# Replacements in a minibinder against a DUF4326 protein

The surface this binder covers is made of a helix, nearby strands and several loops, and it mixes nonpolar side chains with charged ones. It belongs to a DUF4326 domain-containing protein from an unclassified Caudoviricetes virus, and the sequence shown may be just one domain. The binder is a helical miniprotein of 93 residues.

Target sequence: MVGSINVTKIGNPGIADKYIRIDRLSIFGNPHHLHFEKDRTDVISKYETWFIEQINTNGLFKTLVEDMVNDVRKGVSINLMCHCAPKPCHGDVIKRYMESLL

Starting design: SALEAFEELFKEDPDAAKDVIRIALEILDEAEQRGEMSEELKRVKRLLAKIYLELEGRPLLSEERLDEILRDAKRIIEENPELFAEAFDRFNQ

The predicted pose of the binder on its target:
């Protein structure tokens, strides 16, 4: 029985077994600033490139993501908390990556 | 001692204590890359990773849960004083 992964807002995190901040105070934060709404897709795409680079080159980053994936495989629900939800954001990148490993 | 320093830091600034744990995980990752990871240290890495991630949920953690996390961290530090001495040395740079 596999758990769930959702992206939620820090101020309204929803219900889950675990809550992980993914804002700029977190190792998972997006280093790319969103200045204009029209750039949202591009900023998220830049994050995806950066995220994959971290997975491939940063052992700590990979270990933390793998621990979250293992929890979800065991039935744990995890809410990734950002400032942008429910708008598309870098949390969607993390969620899709984790889901691909279930 | 590293144990006393961690407990004081955790109570004063849990985010800074989280950074010390991150540094300890980086030290362990470096050891793994050198092929120097024992089964005991692999277990330590997994335990610290879980503590680190739980602290990422801190705004929603109760004081009771924070106390439990601190106790778990203190046991790991007590059993691995050299790891945390190095982590604190790096943290204070």
């Amino acid at each position: 029985m596999v758990g769930s992964i959702n992206v939620t807002k820090i101020g309204n995190p929803g219900i889950a077994d675990k809550y992980i901040r993914i804002d700029r105070l977190s190792i998972f934060g997006n280093p790319h600033h969103l200045h204009f709404e029209k750039d949202r897709t591009d900023v998220i795409s830049k994050y995806e490139t950066w995220f994959i680079e971290q997975i491939n080159t940063n052992g700590l980053f990979k270990t933390l993501v793998e621990d979250m994936v293992n929890d979800v495989r065991k039935g744990v629900s995890i809410n990734l908390m950002c400032h942008c939800a429910p708008k598309p954001c870098h949390g969607d990148v993390i969620k899709r990556y984790m889901e691909s490993l279930l | 001692s590293a144990l006393e320093a961690f407990e004081e830091l955790f109570k004063e600034d849990p985010d800074a204590a989280k950074d010390v744990i991150r540094i300890a995980l980086e030290i362990l990752d470096e050891a793994e890359q050198r092929g120097e990871m024992s089964e005991e240290l692999k277990r330590v890495k997994r335990l610290l990773a879980k503590i680190y991630l739980e602290l990422e949920g801190r705004p929603l953690l109760s004081e009771e849960r924070l106390d439990e996390i601190l106790r778990d961290a203190k046991r790991i530090i007590e059993e691995n004083p050299e790891l945390f001495a190095e982590a604190f040395d790096r943290f204070n740079q």

All structures and effects on binding here are computed predictions, not laboratory measurements. Each mutant is made from and compared with the reference, the best design so far. Target residues are always marked as such, and all others are the binder's.

## 1. L53→Y

Problem: L53, in helix 3, nestles among target I20, F28, L64, D67 and M68. What does tyrosine do here?

Solution: Predicted affinity falls sharply. The binder can no longer be placed reliably, probably because this largely nonpolar pocket cannot accommodate a bulky ring with a hydroxyl.

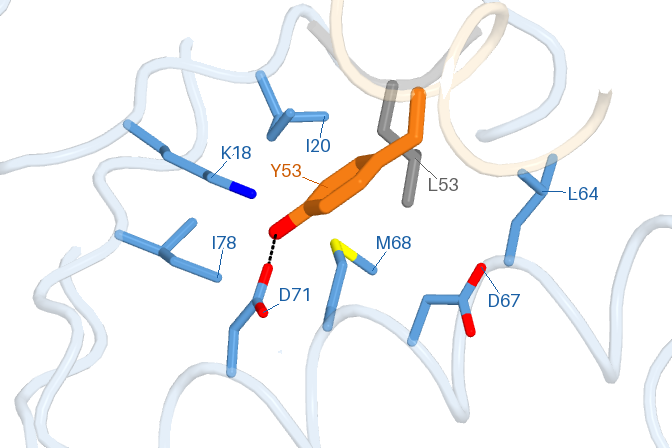
L53→Y, with the old side chain gray, the new one orange, and target residues including I20, L64 and M68 blue. Here and below, any dashes link polar atoms that lie close in one sampled model; only those that persist from model to model count as bonds in the text.

## 2. K50→A/E56→F

Problem: In helix 3, K50 forms salt bridges with target D67 and D71, close to the like-charged target K18. E56 rests on target I20 and shares a backbone hydrogen bond with target R21. How do alanine and phenylalanine fare?

Solution: The mutant ranks far worse and has no dependable binding mode. Lost salt bridges, an oversized ring or both could be responsible.

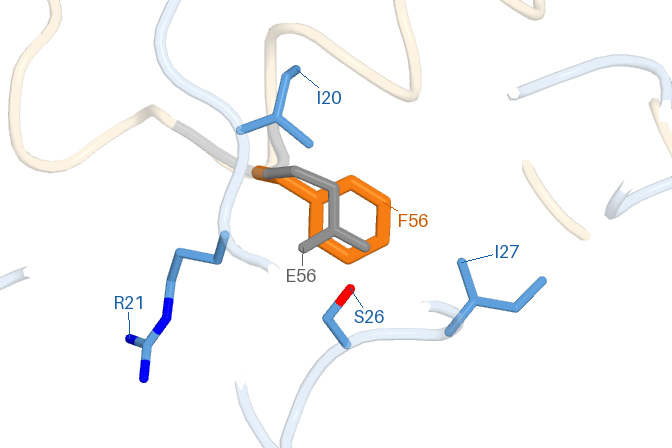
E56→F beside target I20, R21, S26 and I27.

## 3. E56→P

Problem: E56 touches target I20 and bonds backbone to backbone with target R21. What follows from proline?

Solution: The replacement is predicted to be harmful. P56 keeps no lasting contact, and neighboring G57 loses its backbone hydrogen bond to target Y19. Proline's rigid ring probably distorts the stretch that pairs with the target strand.

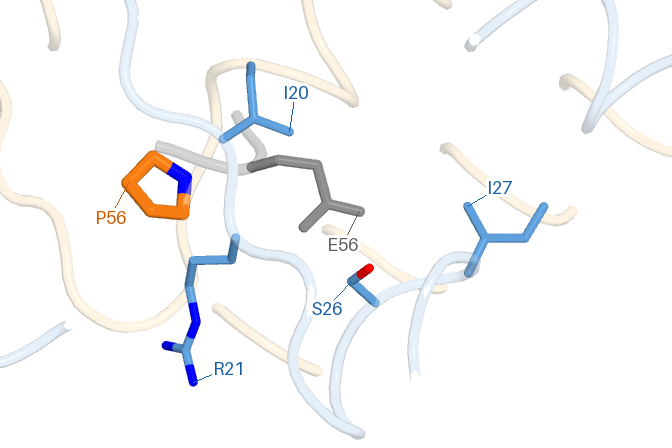
E56→P near target I20, R21, S26 and I27.

## 4. A49→S

Problem: A49, in helix 3, only grazes target T63 and L64. Does adding a hydroxyl matter?

Solution: The mutant is predicted to bind more weakly. S49 brushes the same residues and target D67, so the contacts explain little. Serine's lower preference for helices may contribute.

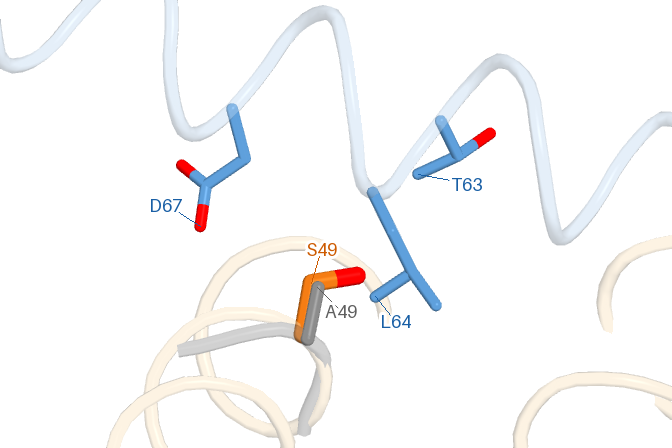
A49→S facing target T63, L64 and D67.

## 5. L53→I/E56→V

Problem: L53 fills the pocket around target F28, L64 and M68, while E56 meets target I20 and R21. What happens with isoleucine and valine?

Solution: Predicted affinity falls steeply, and no trustworthy complex emerges. Both side chains branch next to the backbone, which may strain the helix or spoil the fit, but their effects cannot be separated.

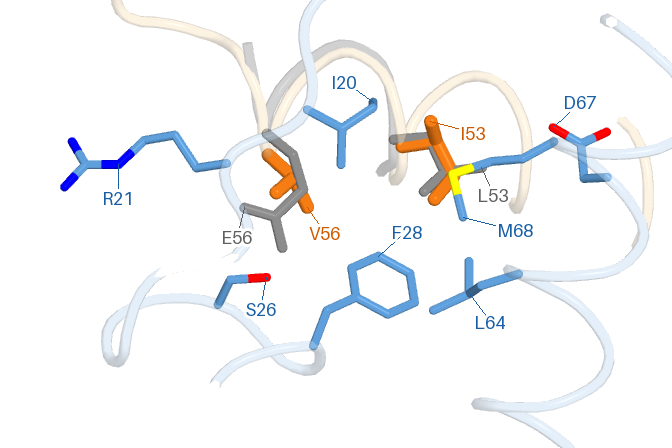
L53→I/E56→V among target I20, R21, F28, L64 and M68.

## 6. E56→L

Problem: E56 lays a charged side chain against target I20. How does leucine compare?

Solution: Predicted affinity rises, and this mutant becomes the reference. L56 keeps the contact with target I20 and the backbone bond to target R21, and also reaches target S26 and F28. Y52 gains a hydrogen bond to the backbone of target I27. Leucine likely suits this nonpolar patch while sitting comfortably in a helix.

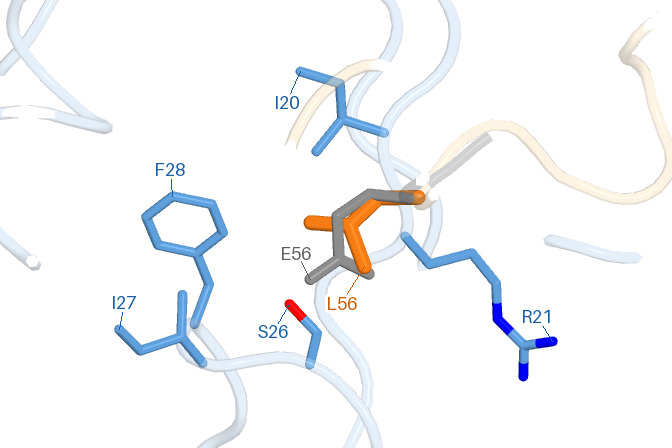
E56→L with target I20, R21, S26 and F28.

## 7. K50→R/L56→E

Problem: K50 lies against target D67 and pairs with the charges of target D67 and D71. L56 covers target I20, S26 and F28. What if arginine enters as glutamate returns?

Solution: The mutant ranks worse. R50 keeps both salt bridges but no longer presses against target D67. E56 misses target F28, and Y52 loses its hydrogen bond. Undoing the previous replacement is the likely cost, though arginine is not tested alone.

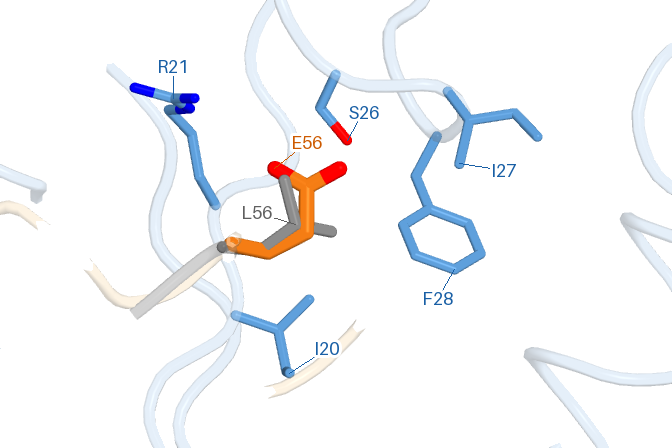
L56→E with target I20, R21, S26 and F28.

## 8. K50→R/L60→F

Problem: K50 bridges to target D67 and D71, and L60, in a binder loop, touches target P13, Y19 and M81. What do arginine and phenylalanine do together?

Solution: The pair is predicted to be helpful, and both join L56 in the reference. R50 keeps lysine's contacts, while F60 lies on target P13 and M81. A ring may suit those nonpolar partners, but the contacts show no clear gain and neither replacement can take sole credit.

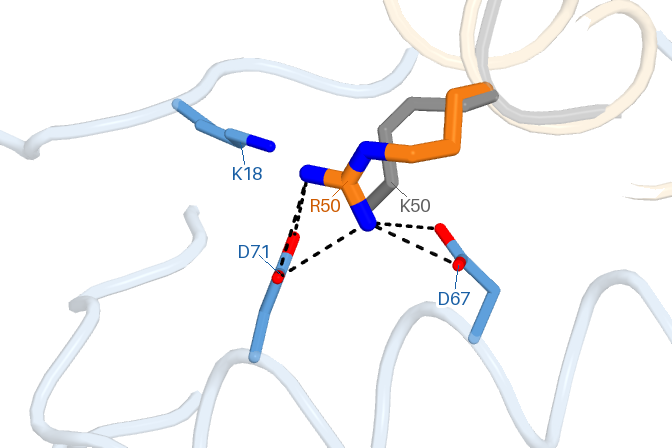
K50→R near target K18, D67 and D71.

## 9. D29→S

Problem: D29, in helix 2, sits against target G59 and L60 and hydrogen-bonds to the latter's backbone. How does serine perform?

Solution: Predicted affinity falls. S29 merely skims target L60 and makes no such bond, probably because it is too short. A negative charge may also suit the start of the target helix.

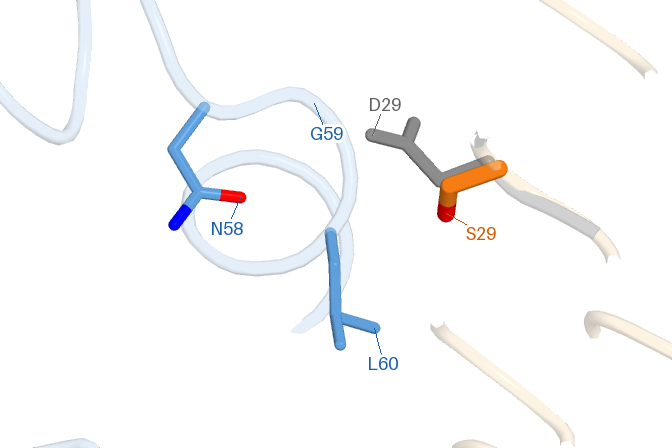
D29→S beside target N58, G59 and L60.

## 10. K45→T

Problem: K45, in helix 3, has only glancing contact with target G59 and T63. What is the effect of threonine?

Solution: The replacement is predicted to be harmless, ranking about the same, and is not kept. T45 has no persistent target contact, which suggests that lysine contributes little here.

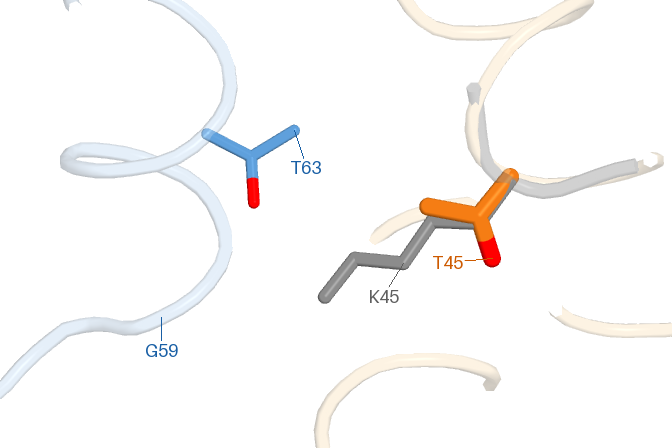
K45→T near target G59 and T63.

## 11. A49→L

Problem: A49 scarcely reaches target T63 and L64. What does a larger nonpolar side chain do?

Solution: The mutant ranks worse. L49 does meet target T63, L64 and D67, but L53 loses contact with target F28. The added bulk may lift L53 partly out of its pocket.

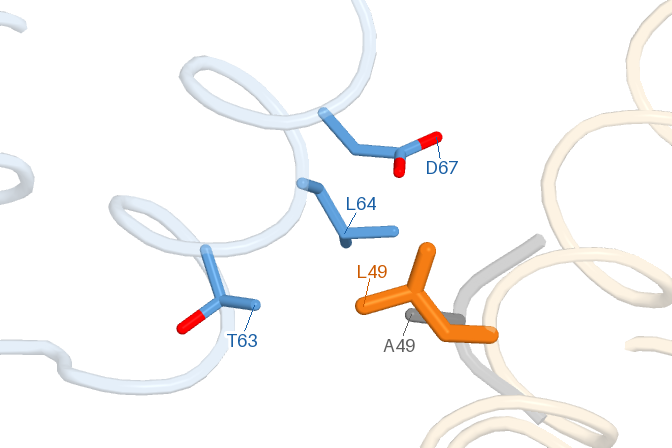
A49→L facing target T63, L64 and D67.

## 12. Y52→W/F60→V

Problem: Y52, in helix 3, leans on target I27 and L64 and hydrogen-bonds to the former's backbone. F60 covers target P13 and M81. How do tryptophan and valine fare?

Solution: The pair is predicted to be very harmful, leaving the binder's placement uncertain. Tryptophan is larger and lacks tyrosine's hydroxyl, while valine has less reach than phenylalanine. Either change could be to blame.

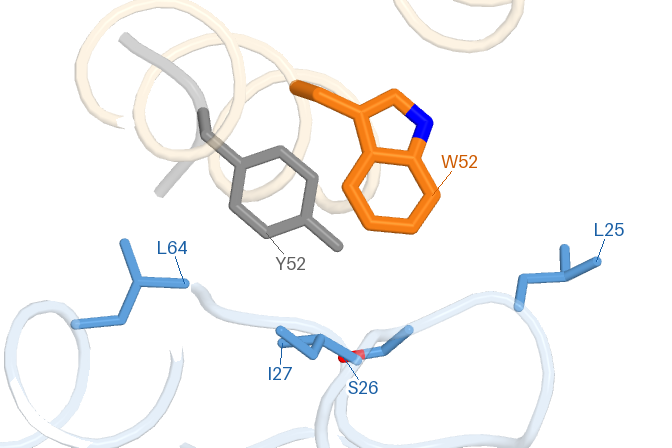
Y52→W among target L25, S26, I27 and L64.

## 13. D29→E

Problem: D29 touches target G59 and L60, bonding to the backbone of the leucine. What comes of lengthening it by one carbon?

Solution: Predicted affinity is about unchanged, and the reference keeps D29. E29 touches the same residues and bonds to the backbone of target G59 instead. Either carboxylate apparently finds a partner here.

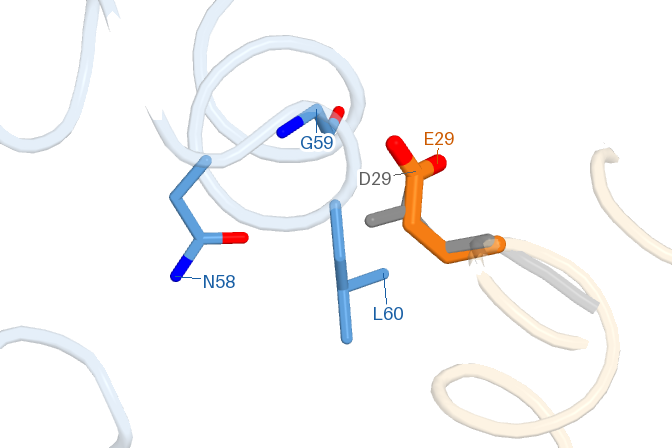
D29→E beside target N58, G59 and L60.

## 14. R22→G

Problem: R22, in helix 2, lies against target I27. What happens when its side chain is removed?

Solution: The mutant is predicted to bind far more weakly. G22 only grazes target L60. Although K45 settles against target T63, binder K18 and Y52 lose their hydrogen bonds to the target loop, and R50 loses its packing against target D67. Arginine may help seat the binder on that loop, and glycine may also loosen the helix.

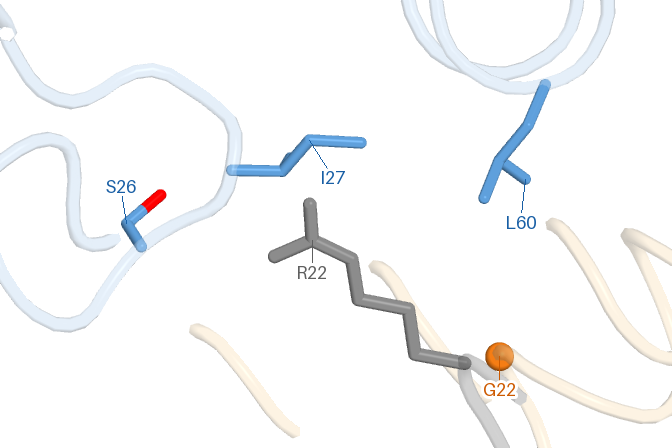
R22→G near target S26, I27 and L60.

## 15. K18→Y

Problem: Binder K18, in helix 2, hydrogen-bonds to the backbone of target L25. What does tyrosine do in its place?

Solution: Predicted affinity falls a long way. Y18 finds no stable partner, and a new salt bridge between E54 and target K18 does not compensate. Lysine's flexible chain probably reaches a backbone carbonyl that the stiff ring cannot.

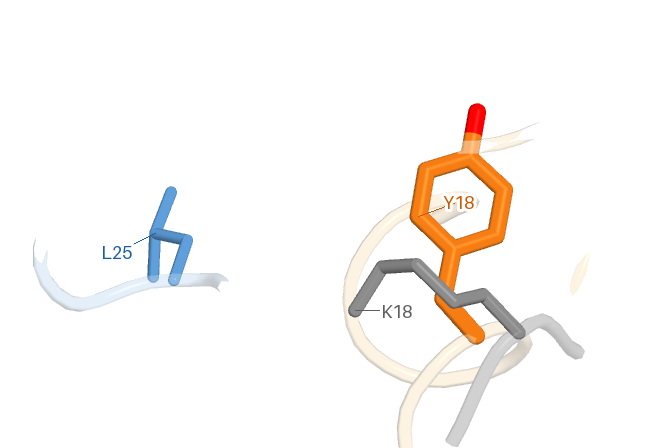
K18→Y beside target L25.

## 16. R22→S

Problem: R22 rests on target I27. How does a small polar side chain compare?

Solution: The mutant ranks far worse. S22 gives up target I27 and just brushes target L60. Since serine and glycine both fare poorly, arginine's lost reach is a likelier explanation than glycine's flexibility alone.

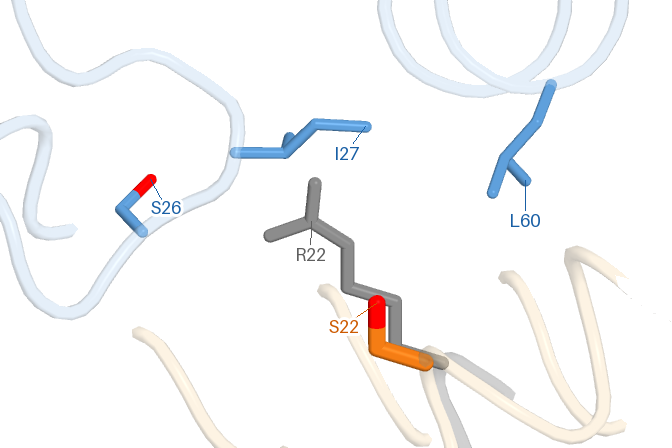
R22→S near target S26, I27 and L60.

## 17. K45→F

Problem: K45 lightly touches target G59 and T63. What is the effect of an aromatic ring?

Solution: The mutant is predicted to bind more tightly and becomes the reference. F45 lies against target L60 and T63, while R50 and L53 lose their contacts with target D67, including the salt bridge. Covering surface that lysine and threonine leave open plausibly outweighs those losses.

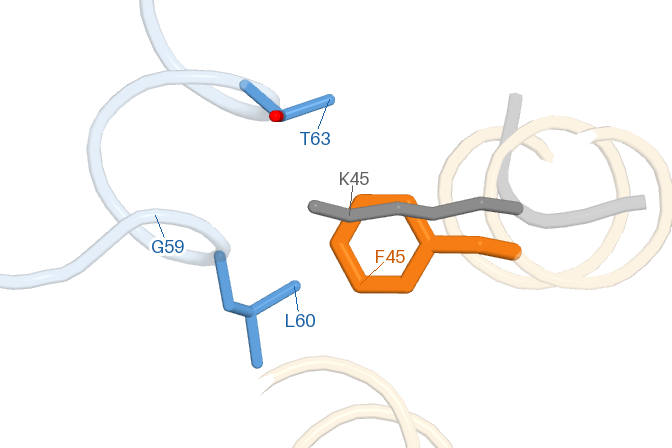
K45→F with target G59, L60 and T63.

## What this target wants from a binder

The best design carries K45→F/K50→R/E56→L/L60→F. It ranks far better than the start, and its interface is predicted with confidence.

Final design: SALEAFEELFKEDPDAAKDVIRIALEILDEAEQRGEMSEELKRVFRLLARIYLELLGRPFLSEERLDEILRDAKRIIEENPELFAEAFDRFNQ

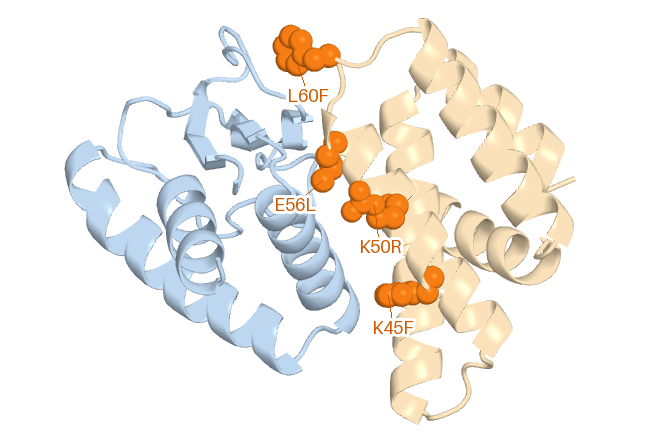
The whole final complex, with the target pale blue, the binder pale orange and the side chains that differ from the start as orange spheres.

The predictions favor a nonpolar face on helix 3. Leucines at 53 and 56 together cover target I20, F28, L64 and M68, and phenylalanine at 45 joins binder L25 on target L60. Alanine at 49 does better than serine or leucine.

Around this core, they favor hydrogen bonds to the target backbone: from K18 and Y52 to target L25 and I27, and from the main chain at 56 and 57 to target R21 and Y19. They also prefer a long arginine at 22 against target I27, and either acidic residue at 29. Arginine at 50, paired with target D71, and phenylalanine at 60, over target P13, Y19 and M81, are supported only as a combination.

The predictions argue against tyrosine at 18 or 53, very small residues at 22, serine at 29 and proline at 56. K50→A/E56→F, L53→I/E56→V and Y52→W/F60→V are strongly disfavored as pairs, with each member's share unknown.